# Nanobody mutations at the helical domain of Candida albicans PIK1a

This site asks a binder to cover nonpolar helix surface while also satisfying polar side chains and charges of both signs. It lies on the PIK helical domain of phosphatidylinositol 4-kinase PIK1a from Candida albicans, and the binder is a nanobody (VHH). Nothing here is measured: the structures are computed, and every outcome is inferred from them.

Target sequence: MPVAPHELRDTIKSRDLGLFQCIDLLKQHNDNIGVHHQLVQKLYSYSYDELEFFIPQFIQLLVNFETDSMALEDFLLHYCNQFPHFSLIVFWYLQAFLFELRNEPKSYSFQTVRKFINKL

Starting nanobody: QVQLVESGGGVVQPGRSLRLSCAASGFTGDVYSMGWYRQAPGKQRELVARIVIYSGYTNYADSVKGRFTISRDNSKNTMYLQMNSLKPEDTAVYYCAAVEVDDDFDEKQHWGQGTQVTVSS

Predicted starting complex, target first:
Amino acid sequence: MPVAPHELRDTIKSRDLGLFQCIDLLKQHNDNIGVHHQLVQKLYSYSYDELEFFIPQFIQLLVNFETDSMALEDFLLHYCNQFPHFSLIVFWYLQAFLFELRNEPKSYSFQTVRKFINKL
Amino acid sequence: QVQLVESGGGVVQPGRSLRLSCAASGFTGDVYSMGWYRQAPGKQRELVARIVIYSGYTNYADSVKGRFTISRDNSKNTMYLQMNSLKPEDTAVYYCAAVEVDDDFDEKQHWGQGTQVTVSS
């Protein structure tokens, strides 16, 4: 359902926007680079423990919700570079996706996982 | 009107250093990232280094890792590329670039006019 840009911007900037809702908006707007940039900027405001808890959802976003925005990838690599434990969890989930997708090596999802693992 | 103005290019011998500067002005939206790209004769423009403004995350081409450092000075709205241990392969036109997102979520890529770096003995 389309909303006016100022309404979406107000939602993104709200202090009451939770991490789950932010992730849901990233799914809804996967084809809009500008929205992605603004939503991912919001992700940096959540606590490390919240971000770590939702790693599976971030990986699902990266792998299954195609986008032309680099913002989510930049965010994940930033945390992987700063926090070795974050990096280990991300790596393990990516390996699980490779196994799940092993019979679809030409798929977008498989190629996305393989390319991202190489950047870790 | 957004303007990106590069400076600091020149001709140097292999093994020497250069520092490129990019003075930026005129943004009306939020700047997501800034960076340096280069284009050698007969080749495609390639990423050299970039920085995500709100996180400080930096990304480098493999060919320049450990030799080049991107940085910026918030007080002067200026981005820098410190290029050490220059090689003939680094010879190219270097472009400053920025990604801006406005209030209507329109993404805009901005480019400077470029500065020549030539590394020859």

Numbering runs sequentially along each chain and follows no antibody scheme. Each variant is made from the best design so far, the incumbent, and compared with it.

1. D104M and F105M, both in CDR3, lower predicted affinity. Binder F105 lies against target P5, L8, R9, I12, G34, V35 and Q38, a largely nonpolar patch. M105 keeps most of this and reaches target A4, but loses P5 and G34. M104 adds a backbone hydrogen bond to target A4, while binder D30 loses its bond to target Q38. A rigid ring may fill the patch better than a flexible chain, though the two mutations are not separated. The starting design stays.

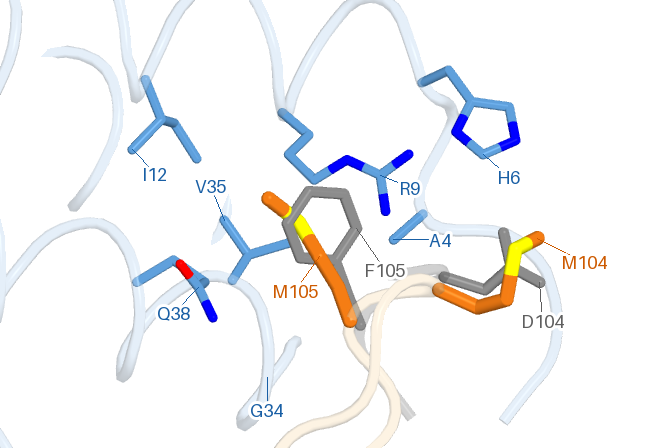
F105M and D104M, with old side chains in gray, new ones in orange and target residues including A4, R9, I12 and V35 in blue. The close-ups each come from a single predicted structure, whose polar contacts are dashed; some don't hold up in repeat predictions, and the text doesn't count them.

2. With S55T in CDR2 and E107Y in CDR3, the ranking is about the same, and neither is kept. Binder T55 retains serine's contact with target H78 but not Y44, and Y107 rests on target I33 and H37 as the glutamate does. Elsewhere, binder D103 gains a salt bridge to target K13 and D30 loses its hydrogen bond, so gains and losses may cancel.

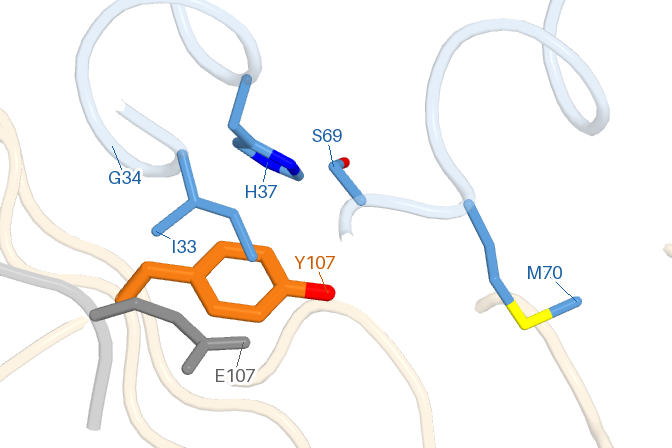
E107Y beside target I33, G34 and H37.

3. D30E in CDR1 and Y54L in CDR2 probably rank lower and are dropped. The longer E30 hydrogen-bonds to target Q41 instead of Q38, while L54 preserves tyrosine's contacts with target Q41 and Y44. The shifted bond is one possible cost, but binder Y57 and D103 also lose some packing.

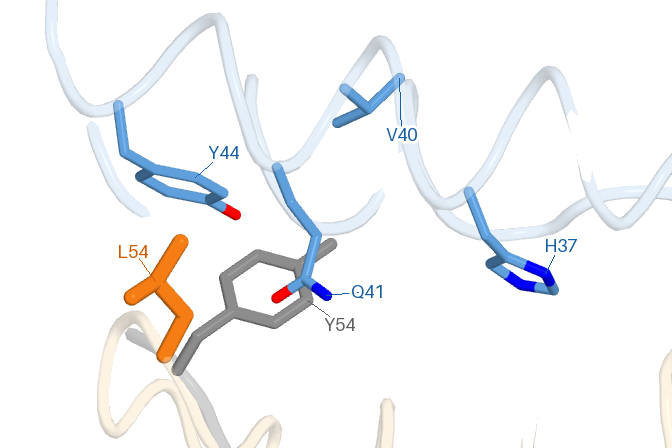
Y54L beside target Q41 and Y44.

4. R50T in CDR2 with F105K in CDR3 is predicted to be severely damaging, and the incumbent stands. The variant cannot be placed reliably on the target, so its contacts are unknown. Threonine cannot reproduce binder R50's salt bridge to target D74, and lysine would bring a positive charge to the nonpolar patch beside target R9. Either could account for the drop.

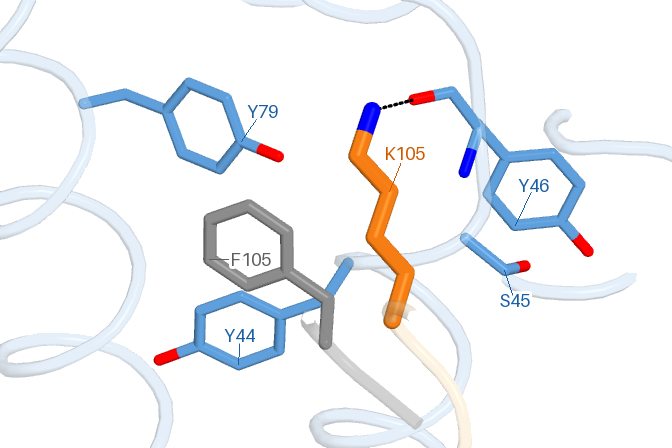
F105K, with the old binder laid onto the new pose, near target Y44, S45, Y46 and Y79.

5. Predicted affinity is far lower with D30Y in CDR1 and Y57M in CDR2, so both are discarded. Binder Y30 trades the bond to target Q38 for a bond and packing with Q41. M57 still meets target D74 and H78 but misses L77, and binder R50 and E107 lose some packing too. Less coverage of the target leucine may matter, but these modest shifts do not explain so large a fall.

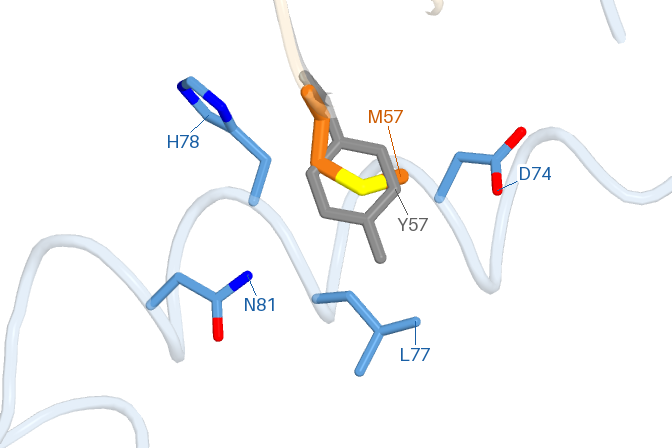
Y57M among target D74, L77, H78 and N81.

6. The CDR3 pair D103Q and E107F ranks higher and becomes the incumbent. Binder Q103 gives up the salt bridge to target R9 but stays against it, with a backbone hydrogen bond. F107 meets the same target residues as the glutamate, I33 and H37. A ring plausibly suits an isoleucine and a histidine better than a carboxylate does. However, the ring in variant 2 brings no net gain, so Q103 or the combination may matter.

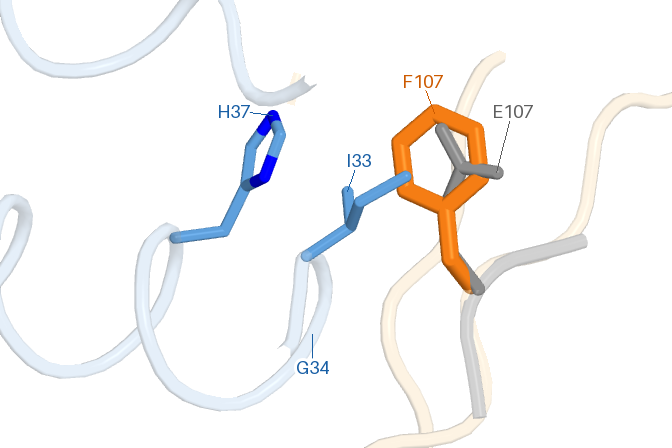
E107F against target I33, G34 and H37.

7. D104H and F107T in CDR3 are predicted to be damaging and are not kept. In the incumbent, binder D104 forms a salt bridge with target R9, whereas H104 only grazes target P5. The small T107 reaches target I33 but no longer H37. The variant thus gives up both a charge pair and a ring contact.

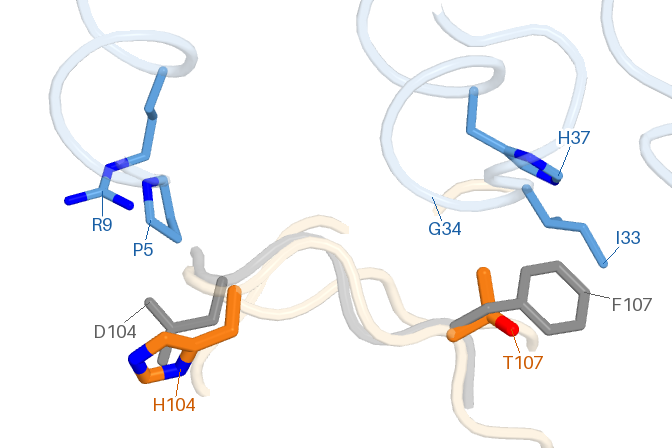
F107T and D104H with target P5, R9, I33 and H37.

8. At the same positions, D104N and F107Y are predicted to be tolerated, leaving the incumbent in place. Binder N104 also loses the salt bridge to target R9, but Y107 covers both target I33 and H37. This suggests that the bridge is dispensable and that variant 7 suffers more from losing the ring, although a penalty specific to histidine remains possible.

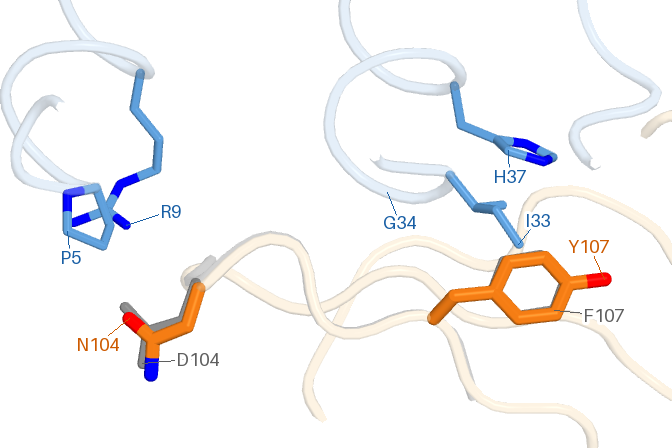
F107Y and D104N with target P5, R9, I33 and H37.

9. D30Q in CDR1 and V101Y in CDR3 rank far lower and are dropped. Binder Q30 loses the hydrogen bond to target Q38 and merely brushes Q41. V101 sits against target G34, H37 and Q38; tyrosine leaves G34 and hydrogen-bonds to Q41. Its ring may be too bulky to settle so close to the helix, though position 30 could share the blame.

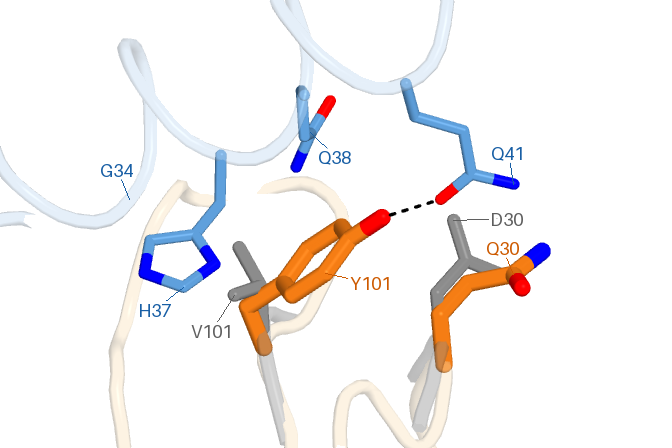
V101Y and D30Q near target G34, H37, Q38 and Q41.

10. Y54L in CDR2 and F107Y in CDR3 leave predicted affinity about level, and the incumbent stays. Both preserve their target partners: Q41 and Y44 for L54, and I33 and H37 for Y107. Leucine appears sufficient at 54, which points to D30E as the likelier liability in variant 3.

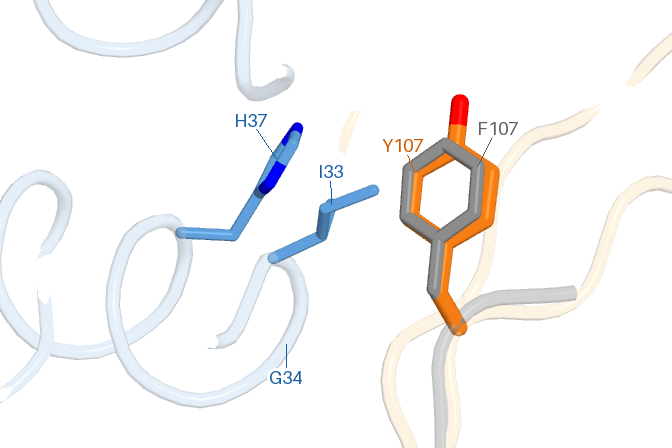
F107Y beside target I33, G34 and H37.

11. V101Q and the reversion Q103D, both in CDR3, are predicted to be slightly advantageous and are carried forward. Binder Q101 replaces valine's packing with a hydrogen bond to target H37. D103 lies along target R9 and K13 and forms a salt bridge with K13, while binder D102 gains a backbone hydrogen bond to target Q38. Better polar pairing may just outweigh the lost packing, but neither mutation can be credited alone.

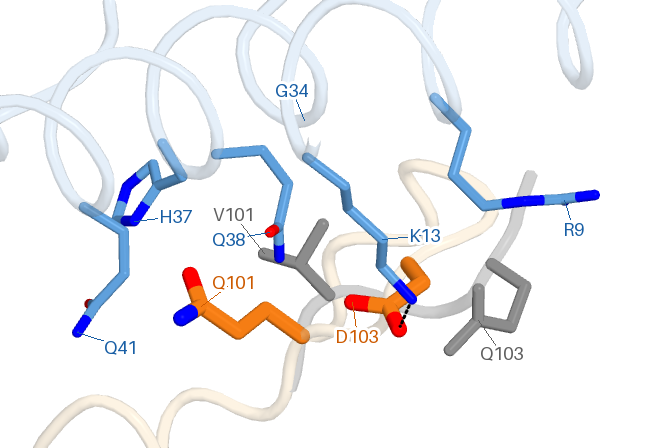
V101Q and Q103D with target R9, K13, H37 and Q38.

12. S55T in CDR2 and F107Y in CDR3 rank slightly higher, giving a new incumbent. Binder T55 still touches target Y44 and H78, Y107 still touches target I33 and H37, and binder Y57 loses contact with H78. The added methyl and hydroxyl find no new partners, so the contacts leave this small gain unexplained.

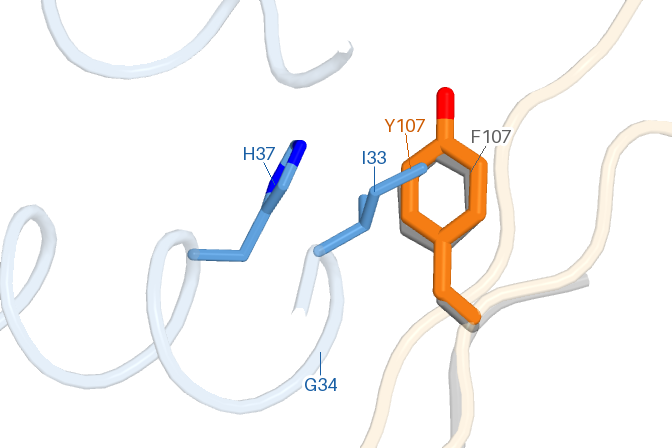
F107Y next to target I33, G34 and H37.

13. Q101Y and D102S in CDR3 give far lower predicted affinity and are discarded. Binder Y101 leans on target Q38 and loses glutamine's hydrogen bond to target H37. S102 keeps the backbone bond to Q38. As in variant 9, a large drop accompanies tyrosine at 101, which suggests a poor fit for the ring.

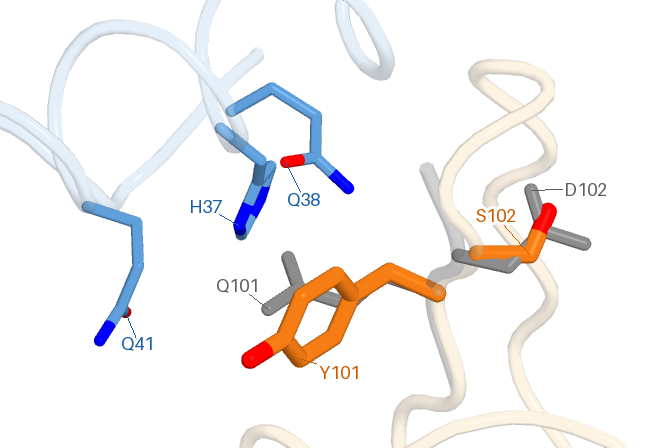
Q101Y and D102S near target H37, Q38 and Q41.

14. Y54L in CDR2 with D102S in CDR3 ranks about level and is not adopted. Binder L54 maintains contact with target Y44, S102 keeps the backbone bond to target Q38, and Q101 adds a hydrogen bond to target Q41. A bond made through the backbone plausibly needs no particular side chain. Tolerance of serine here further implicates Q101Y in variant 13.

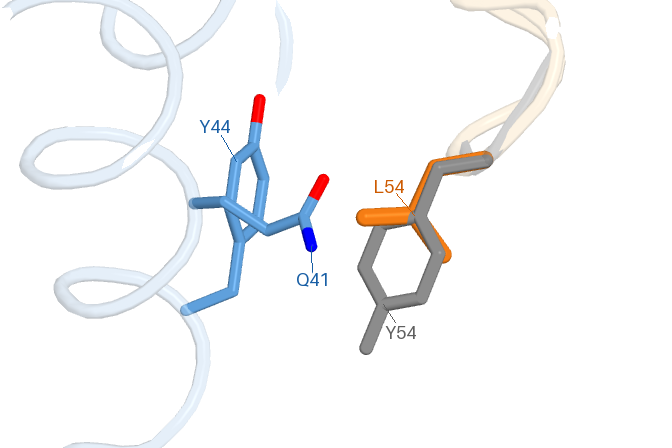
Y54L next to target Q41 and Y44.

The best design is variant 12, which differs from the start by S55T, V101Q and E107Y. It ranks far higher than the starting nanobody, and its interface is predicted with confidence.

Final nanobody: QVQLVESGGGVVQPGRSLRLSCAASGFTGDVYSMGWYRQAPGKQRELVARIVIYTGYTNYADSVKGRFTISRDNSKNTMYLQMNSLKPEDTAVYYCAAVEQDDDFDYKQHWGQGTQVTVSS

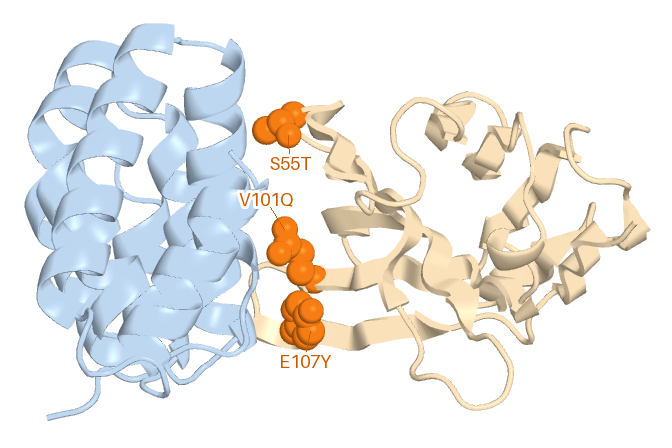
The whole final complex, with the target in pale blue, the binder in pale orange and the side chains that differ from the start as orange spheres.

The predictions favor a CDR3 with two rings and a polar stretch ahead of them. Binder F105 covers the patch around target L8, I12 and V35, and tyrosine or phenylalanine at 107 covers target I33 and H37. Glutamine or valine suits 101, beside target H37. Binder D103 and D104 pair with target K13 and R9, though neutral amides can serve at either position, and 102 accepts serine.

On the other side of the interface, the favored designs keep binder Y32 and R50 bonded to target D74, V52 against it, and Y57 on target L77. Position 54 takes tyrosine or leucine against target Y44, and 55 takes threonine or serine. The predictions argue most clearly against tyrosine at 101. They also discourage removing the rings at 105 and 107 or replacing R50, Y57 or D30, although D30 makes no contact in the final model. All of these preferences are inferred from mutations made in pairs.